Mutations in a minibinder against a Bradyrhizobium 3'-5' exonuclease

Target exonuclease: MSIDAEAHCVAEWFLDRKKAGYEWSQMACLYPEHWIGGRVAQILSGHGAPIDIAKDNRNRVSVKRVAVRFLSMHSAKGLEFPCVAIAGLGLLGRHGETVEECVRLTYVGVTRATHEALLTYSSESALVQRLIAWPAPRRRSFTR

Starting binder, 63 residues: QKIKAIYIRPDEDDYGESGIPKKNKKPKAIFMIELAEEVMKDSKSPEIIAVYEAALKLYKEAQ

The site combines a strand edge with a helical surface. The binder's strand pairs with target A117, L119 and Y121, while binder Y7 hydrogen-bonds to target R17 and E116. Two binder helices cover target V103, Y107 and L131, bordered by salt bridges to target R104 and R130. All structures and binding effects here are model predictions, and experiments might show otherwise. Each round is compared with the baseline, the best design up to that point.

Round 1 tests I3G+K4G+E34N, which comes out ahead in the prediction and becomes the baseline. The glycines give up packing against target A5, E6 and Y121, but the backbone bond to Y121 survives, and binder N34 still rests on target W134. Binder Y7 gains a backbone bond to target R138. Smaller side chains may let the target's tail settle alongside the strand, although no mutation is tested alone.

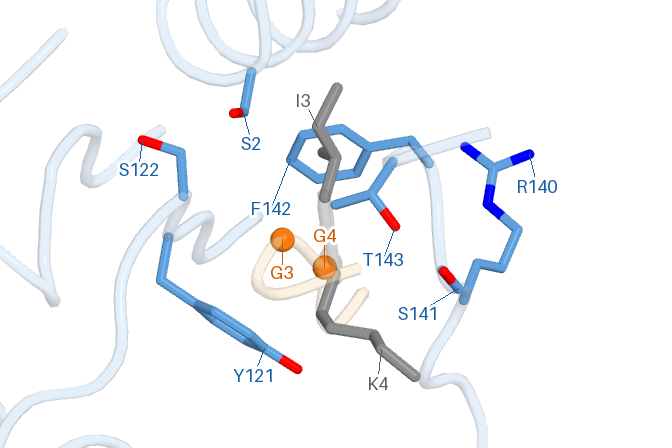
I3G+K4G near target Y121, S122 and F142, with old side chains gray, new ones orange and target residues blue. Only one of the repeated predictions is pictured each time, with dashes for its possible hydrogen bonds; the description keeps to bonds found in a majority of the models.

In round 2, I20A+K23M+S45L makes the modelled interaction much weaker. All three loop positions lose their partners: target G21 and Y22, T114 and H115, and E100, respectively. Binder Y15 and P21 also let go of target E116, suggesting that the long loop loosens as a whole.

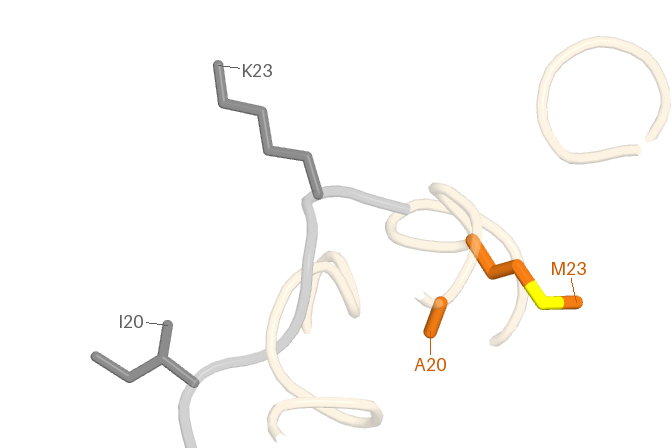
I20A+K23M, with the old binder laid onto the new pose and no target residue near enough to draw.

With R9E+P10M+D42W in round 3, predicted affinity is lower. Binder E9 forms a salt bridge with target R138 but sits near the acidic target E116, and binder M10 meets target H115. Tryptophan cannot replace the salt bridge from binder D42 to target R130, though binder E38 forms one. Binder Y7 also loses its side-chain hydrogen bonds, so several causes are plausible.

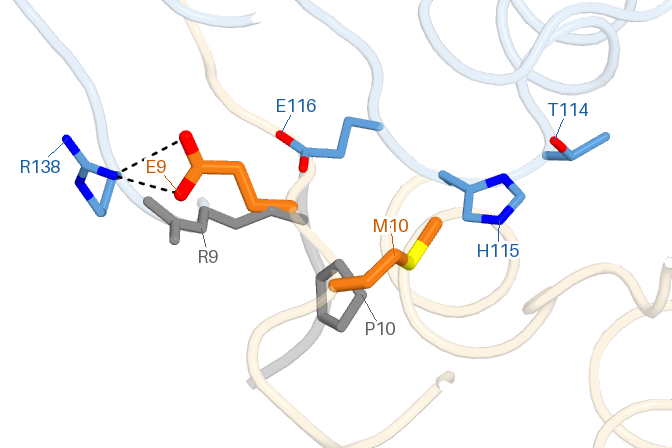
R9E+P10M beside target H115, E116 and R138.

Round 4 introduces Y15F+F31E+L35Q, which the calculation strongly disfavors. No reliable binding arrangement emerges. In the baseline, binder F31 and L35 cover a hydrophobic patch including target V103, L119 and L131, where polar replacements would probably be costly to bury. Y15F also removes the hydroxyl that bonds to target E116.

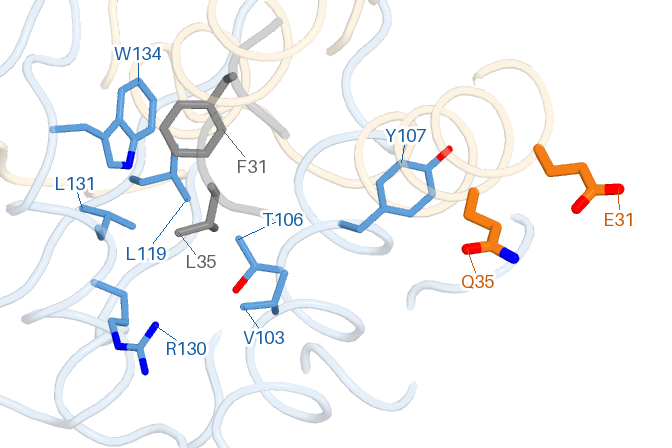
F31E+L35Q laid onto the earlier pose, among target V103, L119, L131 and W134.

A5F+K28L+E38D, in round 5, leaves predicted affinity about the same and is not kept. Binder F5 lies against target L118 and T120 but loses the backbone bond to target R140. Binder L28 retains contact with target V110 without lysine's hydrogen bond to target A113, and binder D38 pairs with target R130. Gains and losses may cancel.

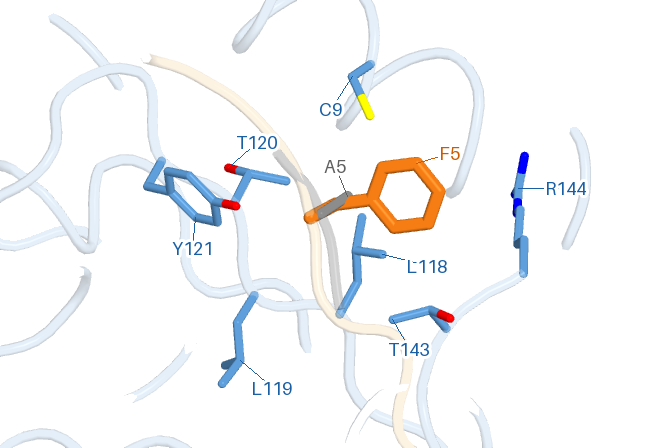
A5F beside target L118, T120 and R144.

Round 6, G4F+P10Y+F31W, comes out far behind in the prediction. Binder F4 adds packing on target Y121, R139 and S141, and binder W31 reaches target T106, while binder Y10 finds no stable partner. Binder I8 stops packing on target A117, and binder Y7 loses its bond to target R17. The added bulk may disturb the strand's seating.

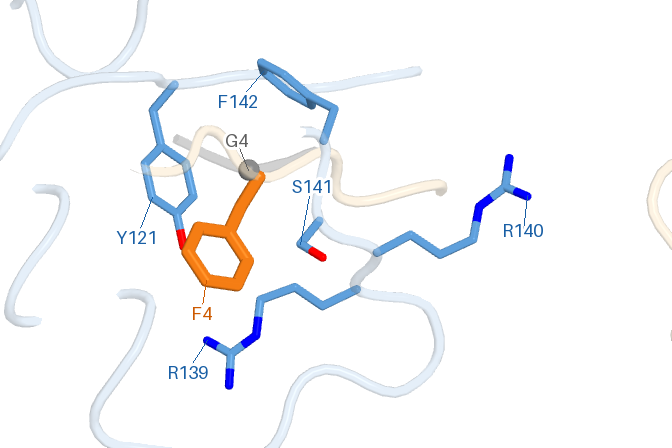
G4F beside target Y121, R139 and S141.

For E38L+I48L+V51F in round 7, predicted affinity is much lower. Binder positions 48 and 51 lose their hold on target E100, V103, R104 and Y107, suggesting that the compact, beta-branched originals fit this helix better. Binder L38 keeps target W134 but releases R130 and A133, which could also contribute.

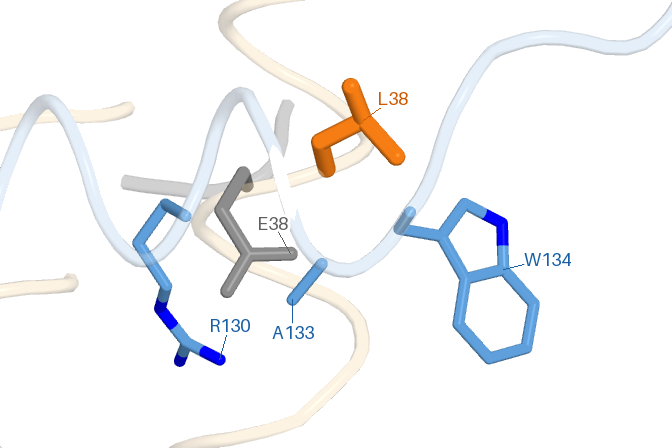
E38L with target R130, A133 and W134.

Round 8 combines A5F+Y15M+V39F and is expected to hurt considerably. Binder M15 lacks tyrosine's bond to target E116. Binder F39 shifts from target E100 toward V103 and L127, while binder L35 loses target R130. Since A5F appeared in a neutral combination earlier, the other two mutations are likelier causes.

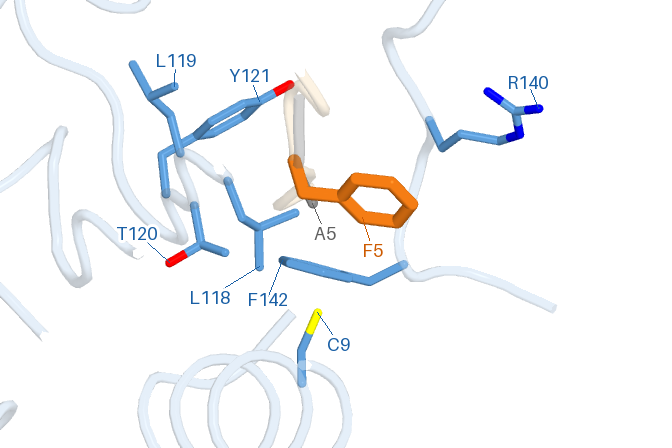
A5F near target L118, T120 and R140.

In round 9, K2E+P10G+S18V makes no appreciable difference to the prediction, and the baseline stands. These loop positions at most graze the target before and after, which may explain their tolerance. Binder Y7 loses its bonds to target R17 and E116 here too, so that loss alone need not be damaging.

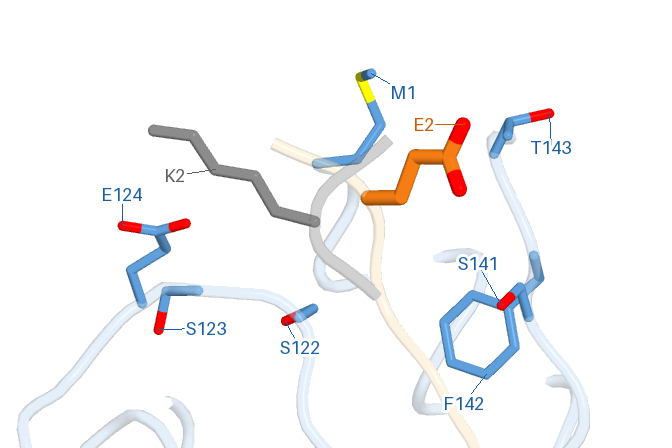
K2E near target M1, S141 and T143.

The round 10 mutations, N34T+V39Y+S45A, weaken the modelled interaction. Binder T34 and A45 preserve contact with target W134 and E100, respectively. Binder Y39, like phenylalanine before it, leaves target E100 for V103 and L127. An aromatic ring may be too large for the space that valine occupies.

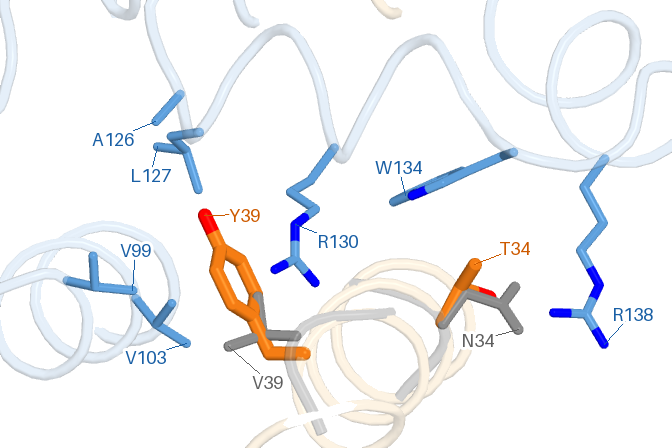
N34T+V39Y among target V99, V103, L127, R130 and W134.

Round 11 brings K2R+K22V+K28E, which is computed to be about level with the baseline and is set aside. Binder R2 gains a salt bridge to target E124, and binder position 22 remains peripheral. Binder E28 touches target V110 and T111 but loses the bond to target A113. Even charge reversal at position 28 appears tolerable in this combination.

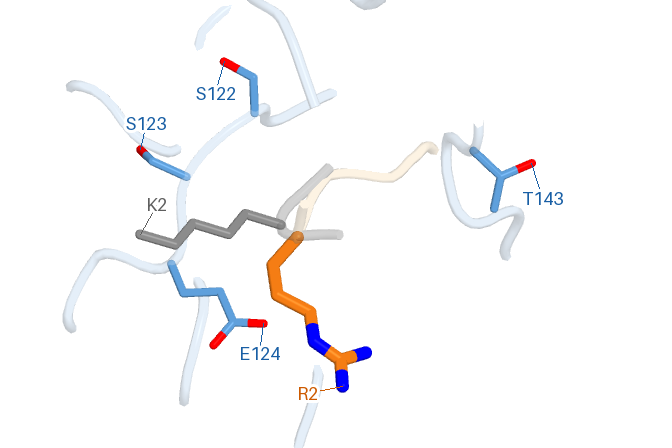
K2R beside target S123 and E124.

Q1H+A5G+E38K, in round 12, is disfavored by the calculation. Binder position 1 has little contact either way. Binder G5 loses packing on target F142 and the backbone bond to R140, perhaps because glycine makes the strand more flexible. Binder K38 bonds to the target backbone at L131 and A133, but brings a positive charge toward target R130.

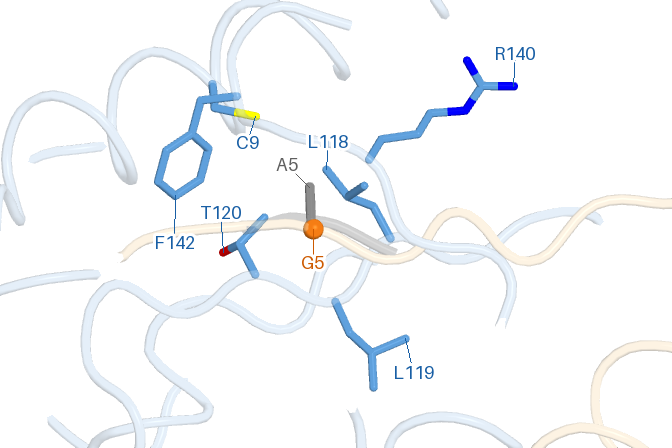
A5G near target L119, T120, R140 and F142.

With I20K+P21S+K28A in round 13, predicted affinity is essentially unchanged, as is the baseline. Binder K20 still lies on target G21 and Y22, presumably using the aliphatic length that alanine lacks. Binder S21 adds hydrogen bonds to target Y22 and E116, possibly offsetting the retreat of binder A28 from target V110 and A113.

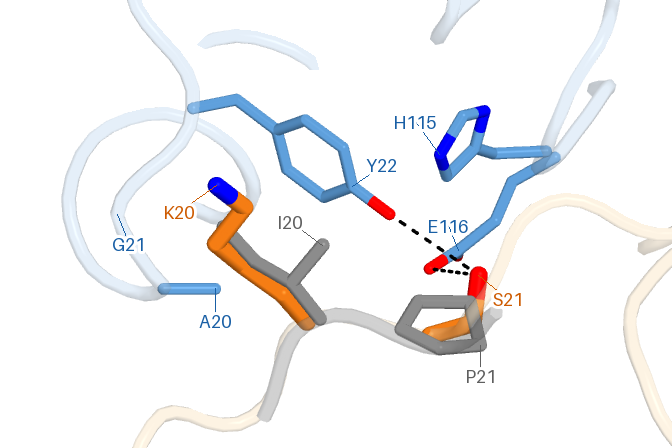
I20K+P21S beside target G21, Y22 and E116.

Round 14 tries G4F+P10L+P21S, which falls behind in the prediction. Binder F4 again packs against the target's tail, and binder L10 gains a backbone bond to target H115, but binder S21 now has no lasting contact. Binder Y7 and I8 lose packing on target L118, V110 and A117, again suggesting that bulk near the strand's ends unsettles its middle.

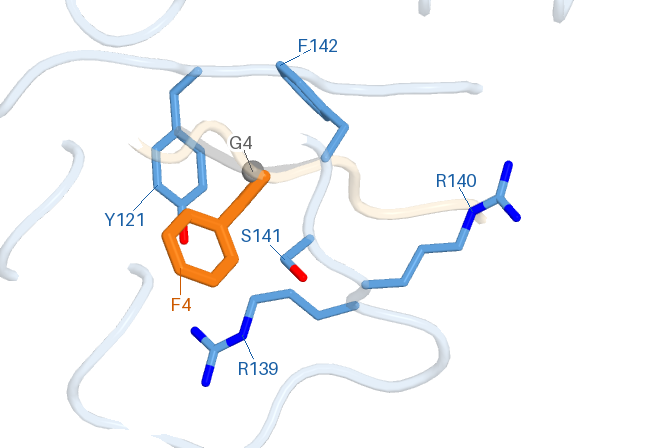
G4F near target Y121, R139 and S141.

In round 15, K2A+E38Y+D42T lowers predicted affinity. Binder position 2 stays marginal, and binder Y38 keeps its packing but loses the backbone bond to target R130. Binder T42 offers that arginine a hydrogen bond in place of a salt bridge. Removing both nearby acids probably leaves its charge less well compensated.

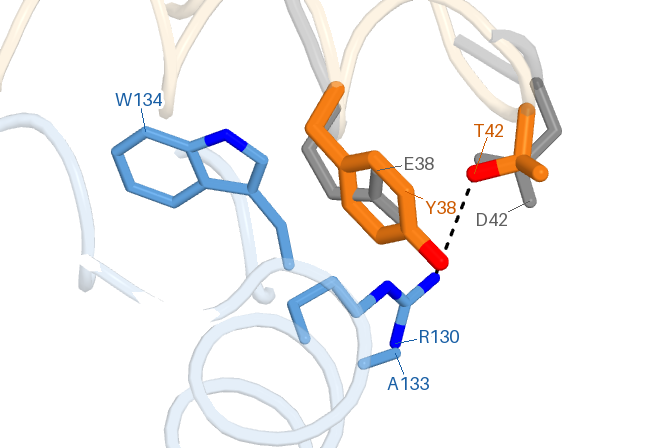
E38Y+D42T with target R130, A133 and W134.

Round 16 tests R9K+K28R+L58M, which strengthens the modelled interaction and becomes the baseline. Where binder K28 bonded only to the backbone of target A113, arginine bonds to A113, T114 and H115, its guanidinium group being well suited to a cluster of carbonyls. Binder K9 no longer sits near the like-charged target R138, and binder M58 settles on target T111. Binder E38 also gains a salt bridge to target R130. Any of the three mutations may contribute.

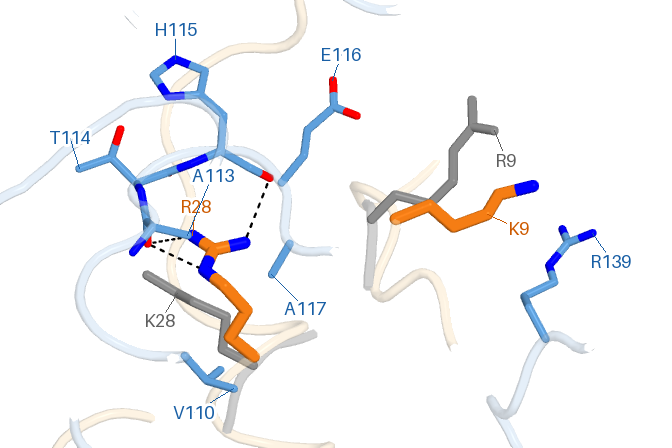
R9K+K28R near target V110, A113, T114, H115 and E116.

Against this baseline, Q1L+K2R+I20A in round 17 is expected to hurt. The first two binder residues lose packing and a backbone bond at target S123, although binder R2 reaches target T143. Alanine at binder position 20 again gives up target G21 and Y22, consistent with a need for a longer side chain.

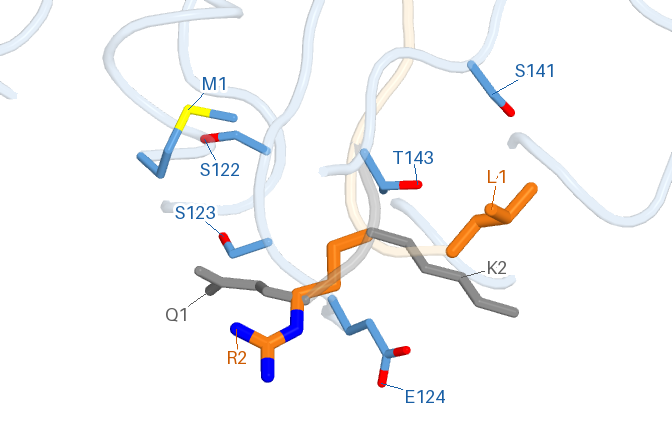
Q1L+K2R near target S123, E124 and T143.

Round 18, Q1H+G3W+P10G, roughly ties in the prediction and is not adopted. Binder position 1 trades target S123 for R144, and binder G10 loses packing on target E116. Binder W3 spreads over target A5, C9 and F142, while binder I8 loses target V110. The contacts do not clearly explain why the added packing brings no net gain.

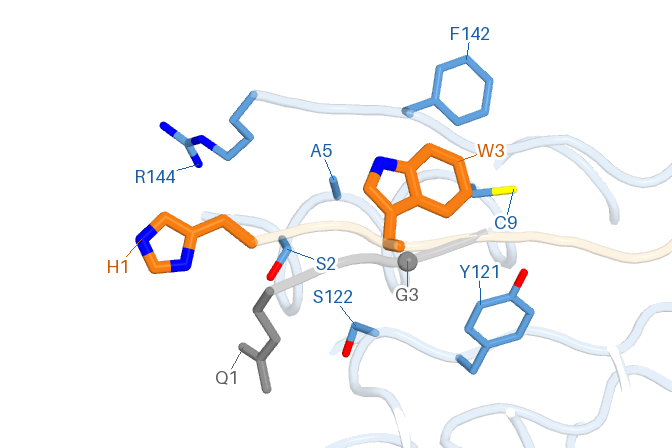
Q1H+G3W among target A5, C9, F142 and R144.

The best design overall comes from round 16 and carries I3G+K4G+R9K+K28R+E34N+L58M. Its predicted affinity is higher than that of the starting binder, and its interface is modelled with confidence.

Final binder: QKGGAIYIKPDEDDYGESGIPKKNKKPRAIFMINLAEEVMKDSKSPEIIAVYEAALKMYKEAQ

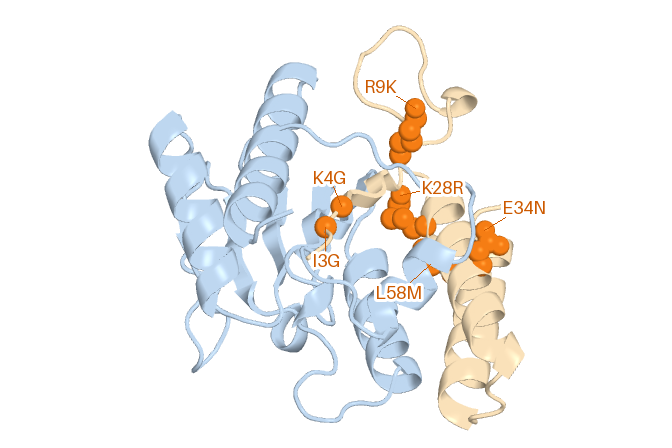
The whole final complex, with the target pale blue, the binder pale orange and side chains that differ from the start as orange spheres.

The predictions favor a binder whose strand pairs with the target backbone through G4, I6 and I8, with Y7 lying on target W13. They favor hydrophobic binder residues at F31 and L35, and compact branched ones at V39, I48 and V51, over the target's helical surface. Around this core, they prefer acids at binder positions 38 and 42 facing target R130, and a side chain at binder position 20 long enough to reach target Y22. Arginine at binder position 28 suits the target backbone from A113 to H115, although that position tolerates other residues.

Combinations are disfavored when they put polar residues at binder positions 31 and 35, aromatics at 39, bulky hydrophobic residues at 4 or 10, or alanine at 20, or when they remove binder Y15 or either acid facing target R130. Because every round changes several residues, these preferences for single positions remain inferences.